# Designing an antibody against IbaG/YrbA

How can an antibody cover a surface that mixes exposed acids and bases with small nonpolar side chains? Charges need partners to make up for the water they lose, while nonpolar patches need a close fit. The acid stress-induced BolA-like protein IbaG/YrbA of Pleionea mediterranea poses this problem across its strands and neighbouring helices.

Target: MAPEEIKQILEQAFDGADVAADGDGSHFKVRLVSETFDGLRPVKKQQMVYQVLNDHIKSGAIHALSIETYTPQEWEKASKLQLG

Starting antibody Fv: VH: EVQLVESGGDLVKPGGSLKLSCAASGFTFSYRAMSWVRQTPDKRLEWVATILLSGDSTYYPDSVKGRFTISRDNAKNTLYLQMSSLKSEDSAMYYCARNSLFSPGTFDYWGQGTLVTVSA VL: DIVMTQSPSSLTVTAGEKVTMSCTSSQSIPENLDGNLYLTWYQQKPGQPPKVLIYWASKRDSGVPDRFTGSGSGTDFTLTISSVQAEDLAVYYCQNAGKGPLTFGGGTKLELK

Predicted starting complex, target first:
């Protein structure tokens, strides 16, 4: 499974979200920025992403998945720490 | 499809001012850090400015600090560069660039550029 | 400031040859929490803006052919093209993407015979 396919699936499921995906065909990393994560606990945000990709995880197309989810405010804070 | 379209490049005299604009589409503009990068006539690339999502945090190299101001209007999906006290060394193609989500100091999309020439 | 030095400044090769170009930084390039280095390679074809080829020193951007390989650590980085194609005619730039001021190498121009 290609990282671009995962990115497209997540973009369709999270309308207006900013999505990045990377991987080696077995282990994948995703980073999502969306206002829809506002007020949600970390476990809930993770569950929302897993639910969208669940069929591909069950089929073995995704062996391992690292998920990072941010509101825009959380992402800006993270960016200051890196760039600042 | 991501698009970045720069405008406002012109011929100006030393000491002059210009304001560049960049119209963005095809992504959620307010969720991305944005930058200006210039290419001088000898083909060297120089980072010019970066602005974070809200517009409250800006970063500049010493060569332009105090003379250039990066800004953004998230409601209009537009990035700006206000240039003042222009020098001949500022002559370049100015690119609007989007910062990568995985590598924020990387510029993952570039416009076609707008040409600034500073000449007596 | 981290100074990025590229060599050679230009290369002329025959299609199908393997090409290796060097990028050296004056200081160690920062890394993310997973140990990935903030070193980026760009390709700029004639008349076009730069385009990302490699980020994190070794990760190909989406759509970049397998013939492009980035490697290196610390201060010494390489870009390798395993079998040069006609469409690879470009200038290649490395970039410090991890520590302000963000800085670029002077470029390596690839020409084909």
């Amino acid at each position: 499974m290609a990282p671009e396919e995962i990115k497209q699936i997540l973009e369709q499921a999270f309308d207006g979200a900013d999505v990045a995906a990377d991987g080696d065909g077995s282990h994948f990393k995703v980073r999502l920025v969306s206002e829809t994560f506002d007020g949600l606990r970390p476990v809930k945000k993770q569950q929302m992403v897993y639910q969208v990709l669940n069929d591909h995880i069950k089929s073995g197309a995704i062996h391992a998945l690292s998920i990072e989810t941010y509101t825009p405010q959380e992402w800006e804070k993270a960016s200051k720490l890196q760039l600042g | 499809e991501v698009q970045l379209v720069e405008s406002g490049g012109d011929l100006v005299k030393p000491g002059g001012s210009l304001k560049l604009s960049c119209a963005a589409s095809g992504f959620t503009f307010s969720y991305r850090a944005m930058s200006w990068v210039r290419q001088t006539p000898d083909k060297r690339l120089e980072w010019v400015a970066t602005i974070l999502l809200s517009g409250d945090s800006t970063y500049y190299p010493d060569s332009v600090k105090g003379r250039f101001t990066i800004s953004r209007d998230n409601a209009k999906n537009t990035l700006y560069l206000q240039m003042s006290s222009l020098k001949s060394e500022d002559s370049a193609m100015y690119y609007c660039a989007r910062n990568s989500l995985f590598s924020p100091g990387t510029f993952d999309y570039w416009g076609q550029g707008t040409l600034v020439t500073v000449s007596a | 400031d981290i100074v990025m030095t590229q060599s050679p400044s230009s290369l002329t090769v025959t299609a199908g040859e393997k090409v290796t170009m060097s990028c050296t930084s004056s200081q160690s390039i920062p890394e993310n929490l997973d140990g990935n280095l903030y070193l980026t390679w760009y390709q700029q074809k004639p008349g076009q803006p730069p385009k990302v080829l490699i980020y994190w020193a070794s990760k190909r951007d989406s759509g970049v052919p397998d013939r492009f390989t980035g490697s290196g650590s610390g201060t010494d980085f390489t870009l390798t093209i395993s079998s040069v194609q006609a469409e690879d005619l470009a200038v290649y730039y490395c970039q410090n993407a991890g520590k302000g001021p963000l800085t670029f190498g002077g470029g390596t121009k690839l020409e084909l015979k």

All structures and binding effects here are computed, not experimentally observed. Numbering runs sequentially along each chain. Each variant is built from and compared with the reference, the best design so far.

## Variant 1

Problem: What do heavy-chain Leu101Asp and Phe102Tyr do together with light-chain Lys59Arg?

Solution: Predicted binding is greatly reduced, and no reliable complex emerges. In the reference, Leu101 lies against target Asp18, Val19, Ala20 and Trp75, with Phe102 along the adjoining strand surface. An aspartate there plausibly suffers from burial and repulsion by Asp18, though the replacements are not tested separately.

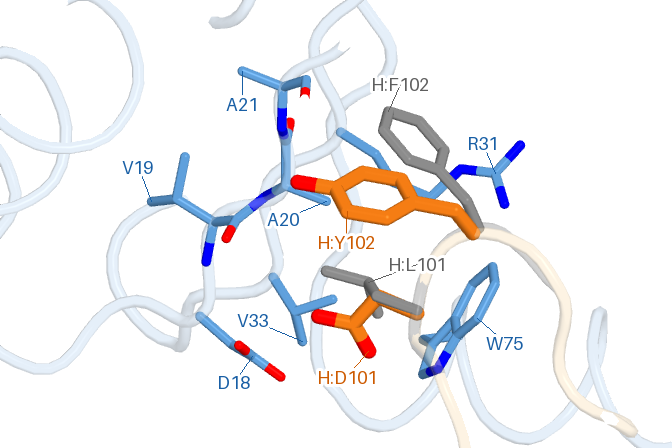
Heavy-chain Leu101Asp and Phe102Tyr are overlaid on the reference pose near target Asp18, Ala20 and Trp75, with old side chains gray, new ones orange and target residues blue. Throughout, dashed lines are the polar contacts of just the one model drawn; the text goes by what most predictions agree on, which may be fewer bonds.

## Variant 2

Problem: How do heavy-chain Leu53Ile and Ser57Trp, both in CDR-H2, fare?

Solution: The variant scores far below the reference. Ile53 keeps target Pro72 and Glu76 but loses Trp75. Trp57 adds contact with target Glu76 and Lys80, yet light-chain Lys59 loses its salt bridge to Asp22. Extra bulk may disturb the wider fit.

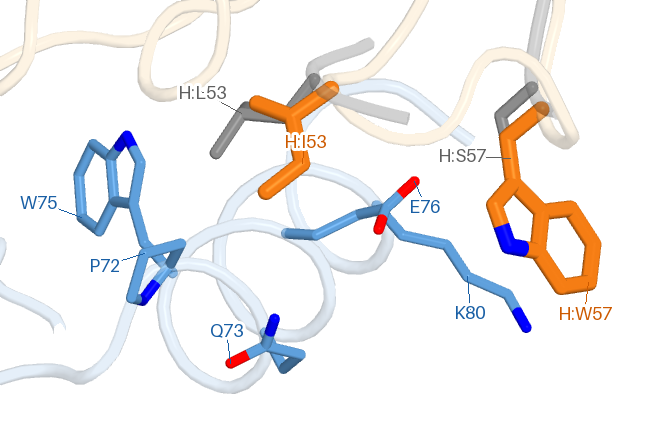
Heavy-chain Leu53Ile and Ser57Trp are shown with target Pro72, Trp75, Glu76 and Lys80.

## Variant 3

Problem: What follows from heavy-chain Tyr31Phe, Phe102Leu and Pro104Val?

Solution: Predicted binding is essentially unchanged, and the reference stays. The antibody sits differently: position 31 leaves its patch around target Glu35, Leu102 meets Lys29, Ser66 and Glu68, and the Val104 backbone hydrogen-bonds to Gln82. The shift obscures individual effects.

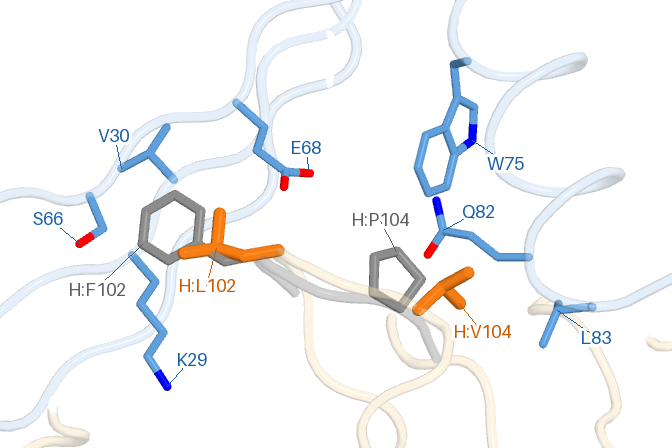
Heavy-chain Phe102Leu and Pro104Val appear near target Lys29, Glu68 and Gln82, with the old binder overlaid on the new pose.

## Variant 4

Problem: What happens with heavy-chain Arg32Pro and Phe102Leu plus light-chain Asp34Asn?

Solution: Predicted affinity is much lower, with no dependable placement. The reference pairs Arg32 with target Asp18 and Asp34 with target Lys29. Neutral replacements can form neither salt bridge, a likely cost, and proline also constrains CDR-H1.

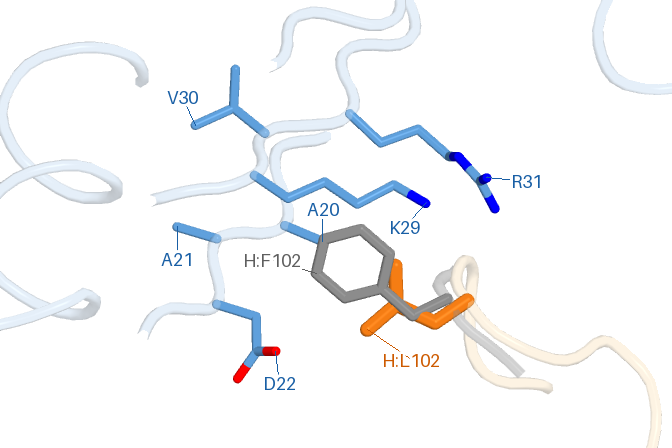
Heavy-chain Phe102Leu is overlaid on the reference pose beside target Ala20, Asp22 and Lys29.

## Variant 5

Problem: How do heavy-chain Arg32Glu and light-chain Ser62Pro affect binding?

Solution: They are predicted to weaken it greatly, leaving the arrangement uncertain. Glu32 would face target Asp18 with a like charge. Ser62 only grazes target Glu4, so charge reversal is the more obvious suspect, although proline could distort CDR-L2.

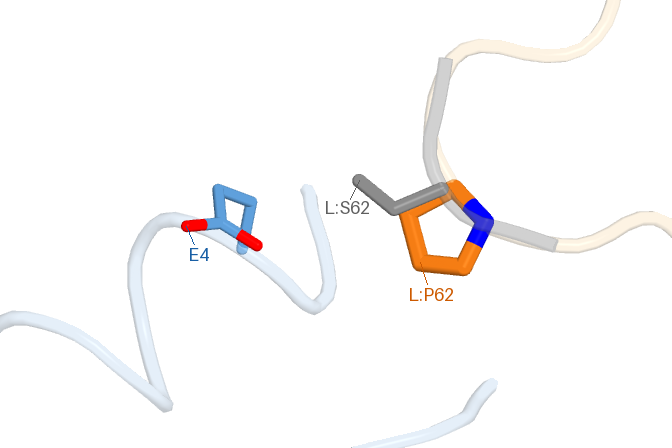
Light-chain Ser62Pro is overlaid on the reference pose near target Glu4.

## Variant 6

Problem: What is the effect of heavy-chain Tyr59Phe and Leu101Phe?

Solution: This pair scores far below the reference and yields no trustworthy complex. Tyr59, which rests against target Leu83 and Gly84, loses only its hydroxyl. Phe101 may be too large for the space leucine fills between target Ala20 and Trp75.

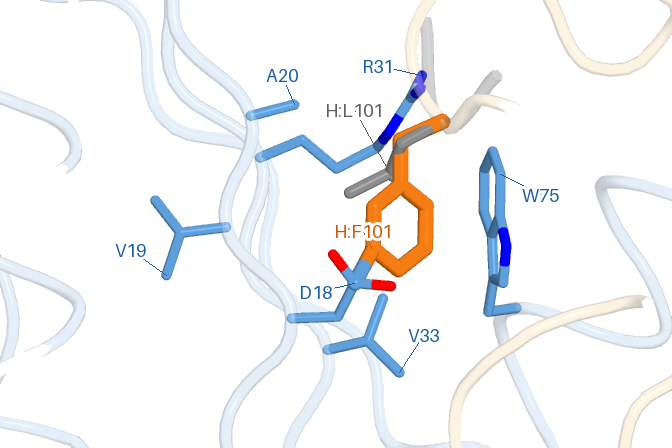
Heavy-chain Leu101Phe is shown with target Val19, Ala20, Val33 and Trp75.

## Variant 7

Problem: What do light-chain Leu33Lys and Lys59Arg do?

Solution: Predicted binding is improved, and this becomes the reference. Arg59 preserves the salt bridge to target Asp22, and heavy-chain Leu101 gains contact with Val33. Position 33 of the light chain makes no lasting contact either way. Arginine's broad charged group may suit the carboxylate, but either replacement could be responsible.

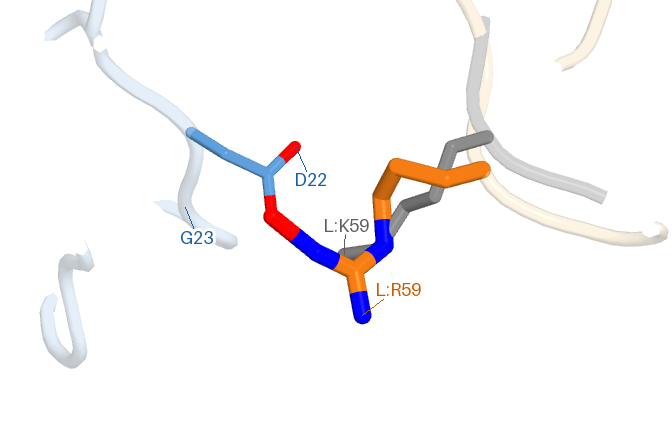
Light-chain Lys59Arg is shown with target Asp22 and Gly23.

## Variant 8

Problem: How do light-chain Asp34Phe and Ser62Val compare with the reference?

Solution: Predicted affinity is far lower, and the binding geometry is unresolved. Asp34 pairs with target Lys29, and Ser62 now hydrogen-bonds to Glu4. Nonpolar side chains can supply neither interaction, probably leaving those charges poorly compensated.

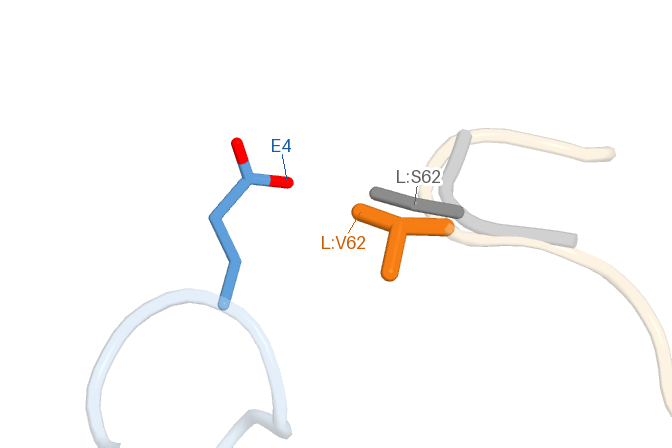
Light-chain Ser62Val is shown beside target Glu4.

## Variant 9

Problem: What follows from heavy-chain Thr50Asp and Pro104Phe with light-chain Ser62Asn?

Solution: Predicted binding is sharply reduced. Phe104 touches target Ser79 and Gln82 but loses proline's contacts with Trp75 and Leu83, suggesting that the ring fits poorly. Asp50 finds no steady partner, and heavy-chain Leu101 loses target Arg31 and Val33. Asn62 retains the hydrogen bond to Glu4.

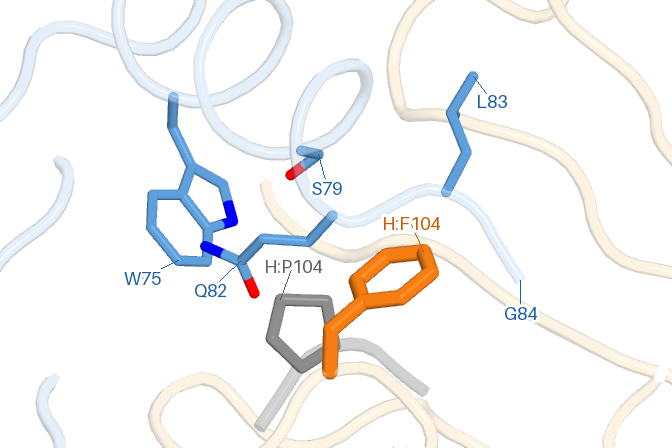
Heavy-chain Pro104Phe is shown with target Trp75, Ser79, Gln82 and Leu83.

## Variant 10

Problem: What changes with light-chain Gly35Phe, Arg59Asn and Ala97Gly?

Solution: The variant scores about level with the reference, which is kept. Asn59 trades the salt bridge to target Asp22 for a hydrogen bond, so a neutral polar partner seems tolerable here. Positions 35 and 97 make no steady contact. Heavy-chain Tyr31 loses its bond to target Glu35, while Thr28 gains one to the Ala17 backbone.

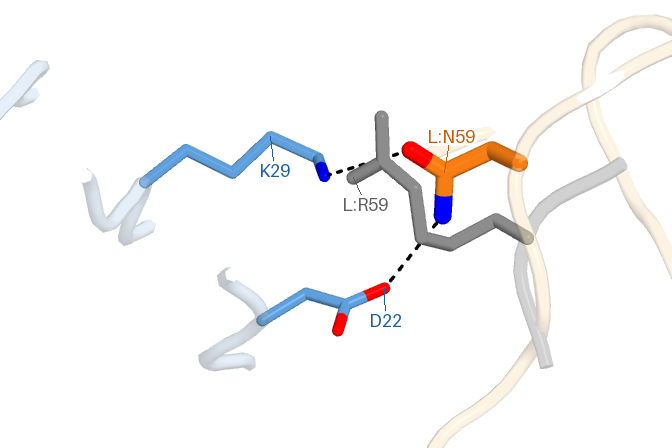
Light-chain Arg59Asn is shown with target Asp22 and Lys29.

## Variant 11

Problem: How do heavy-chain Pro104Val and light-chain Gly100Tyr fare?

Solution: Predicted affinity is higher, and both carry forward. Val104 keeps target Trp75, Gln82 and Leu83, adds Ser79, and hydrogen-bonds to Gln82 through its backbone, which unlike proline's has an NH. Light-chain Tyr100 and Leu102 now meet Leu83 as heavy-chain Tyr59 withdraws. Better enclosure of that leucine may contribute.

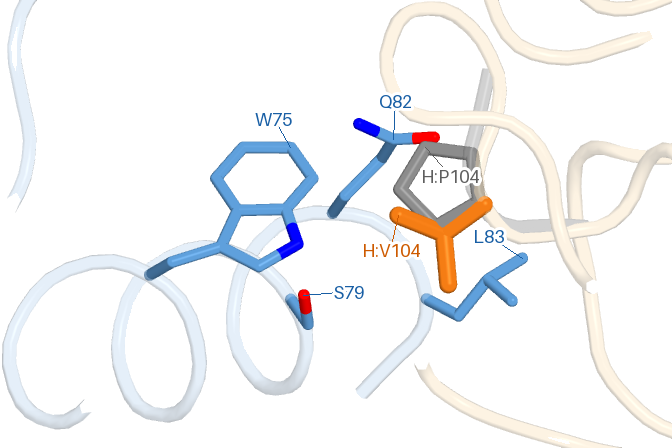
Heavy-chain Pro104Val is shown with target Trp75, Ser79, Gln82 and Leu83.

## Variant 12

Problem: What do heavy-chain Arg32Tyr, Asp56His and Ser103Asn do?

Solution: They are predicted to weaken binding. Tyr32 offers target Asp18 a hydrogen bond in place of a salt bridge, probably a poorer exchange. Asn103 gains a bond to target Gln82, but Val104 loses Trp75. His56, like the aspartate before it, makes no lasting contact.

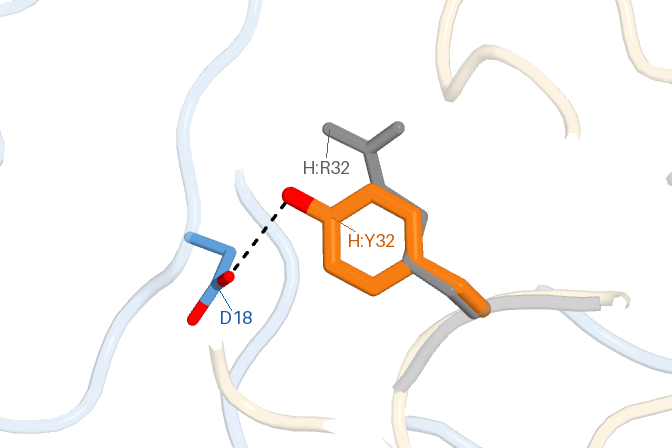
Heavy-chain Arg32Tyr is shown beside target Asp18.

## Variant 13

Problem: What is the effect of heavy-chain Gly55Ser and light-chain Leu102Val?

Solution: Predicted binding is reduced. The shorter Val102 loses target Leu83 and only brushes Leu81, while Ser55 gives up glycine's faint contact with Glu76. Heavy-chain Val104 also loses Gln82 and Leu83. Although heavy-chain Tyr59 returns to Leu83, this end of the helix appears less well held.

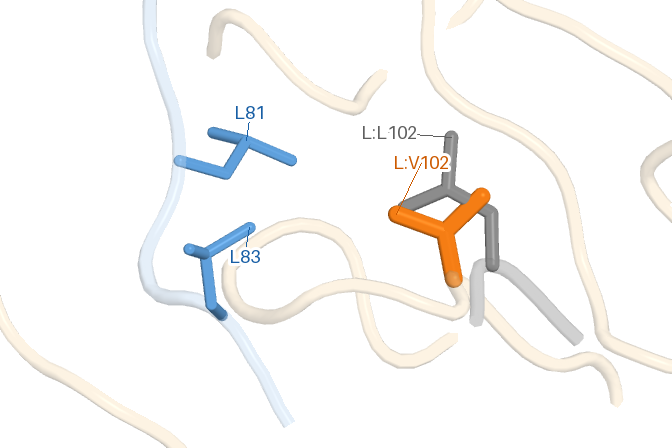
Light-chain Leu102Val is shown with target Leu81 and Leu83.

## Variant 14

Problem: What happens with heavy-chain Thr28Ile and Phe102Leu plus light-chain Trp56Tyr?

Solution: The variant scores above the reference and replaces it. Ile28 exchanges a hydrogen bond to the target Gly16 backbone for close contact with Gly16 and Ala17. Leu102 covers less strand surface, but its backbone bonds to target Arg31 and Gln82, perhaps because the loop settles closer. Tyr56 keeps contact with Asp22. Phe102Leu also appears in variants 3 and 4, so any benefit may depend on context.

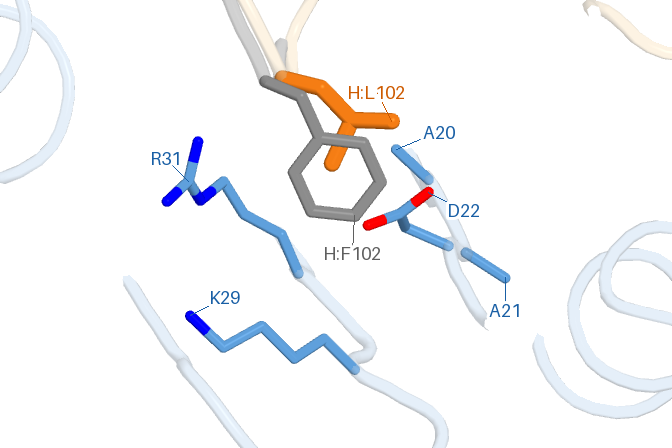
Heavy-chain Phe102Leu is shown with target Ala20, Asp22, Lys29 and Arg31.

## Variant 15

Problem: How do heavy-chain Ile28Val and light-chain Tyr38Thr affect binding?

Solution: Predicted binding is about unchanged, so the reference stands. Val28 only skims target Gly16, and Thr38 no longer reaches Gln82. Heavy-chain Leu102 and Val104 also lose their bonds to Gln82. The contacts do not explain why these losses cost so little.

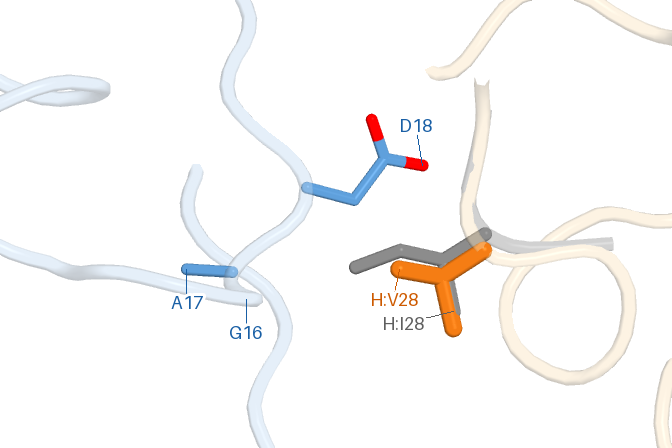
Heavy-chain Ile28Val is shown with target Gly16, Ala17 and Asp18.

## Variant 16

Problem: What follows from heavy-chain Ser54Asn and light-chain Arg59Lys?

Solution: Predicted affinity is much lower. The antibody shifts, and neither new residue holds the target. Ser54's hydrogen bonds to target Glu76 vanish, as do Arg59's links to Asp22 and Gly23. Since lysine pairs with Asp22 in the starting design, Ser54Asn is the likelier culprit, though it is not isolated.

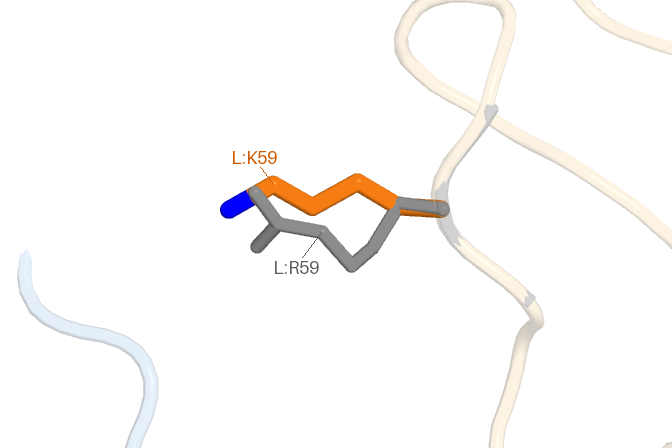
Light-chain Arg59Lys is shown with the old binder overlaid on the new pose and no target residue close enough to draw.

## The resulting design

Variant 14 is best overall, scoring far above the start with a confidently modelled interface. It carries heavy-chain Thr28Ile, Phe102Leu and Pro104Val, and light-chain Leu33Lys, Trp56Tyr, Lys59Arg and Gly100Tyr.

Final sequence: VH: EVQLVESGGDLVKPGGSLKLSCAASGFIFSYRAMSWVRQTPDKRLEWVATILLSGDSTYYPDSVKGRFTISRDNAKNTLYLQMSSLKSEDSAMYYCARNSLLSVGTFDYWGQGTLVTVSA VL: DIVMTQSPSSLTVTAGEKVTMSCTSSQSIPENKDGNLYLTWYQQKPGQPPKVLIYYASRRDSGVPDRFTGSGSGTDFTLTISSVQAEDLAVYYCQNAGKYPLTFGGGTKLELK

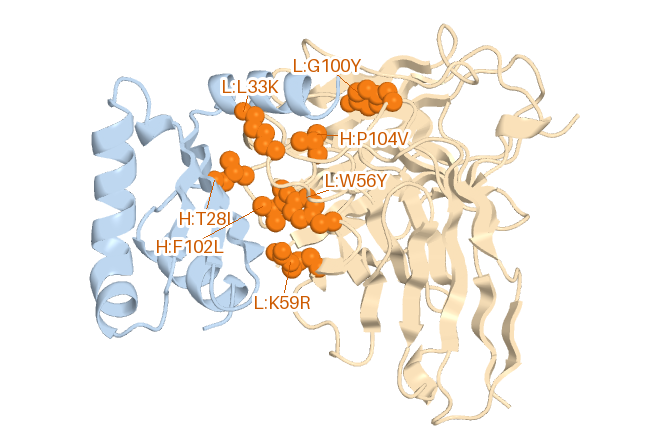
The final complex shows the target in pale blue, the binder in pale orange and side chains that differ from the start as orange spheres.

## What this target wants

The predictions favor medium-sized aliphatic side chains in CDR-H3: heavy-chain Leu101 and Leu102 along the target strands, and Val104 against Trp75 and Leu83. Light-chain Tyr100 and Leu102 help enclose Leu83, while heavy-chain Tyr31 and Leu53 cover the surface around Pro72.

They also favor matched partners for the target's charges: heavy-chain Arg32 for Asp18, light-chain Asp34 for Lys29, and heavy-chain Ser54 for Glu76. Target Asp22 takes light-chain Arg59, although a neutral hydrogen-bonding residue appears tolerable.

Because every variant combines replacements, the cautions are inferences. Avoid acid or aromatic bulk at heavy-chain 101, a large ring at heavy-chain 104, a shorter side chain at light-chain 102, and loss of charge at heavy-chain 32 or light-chain 34.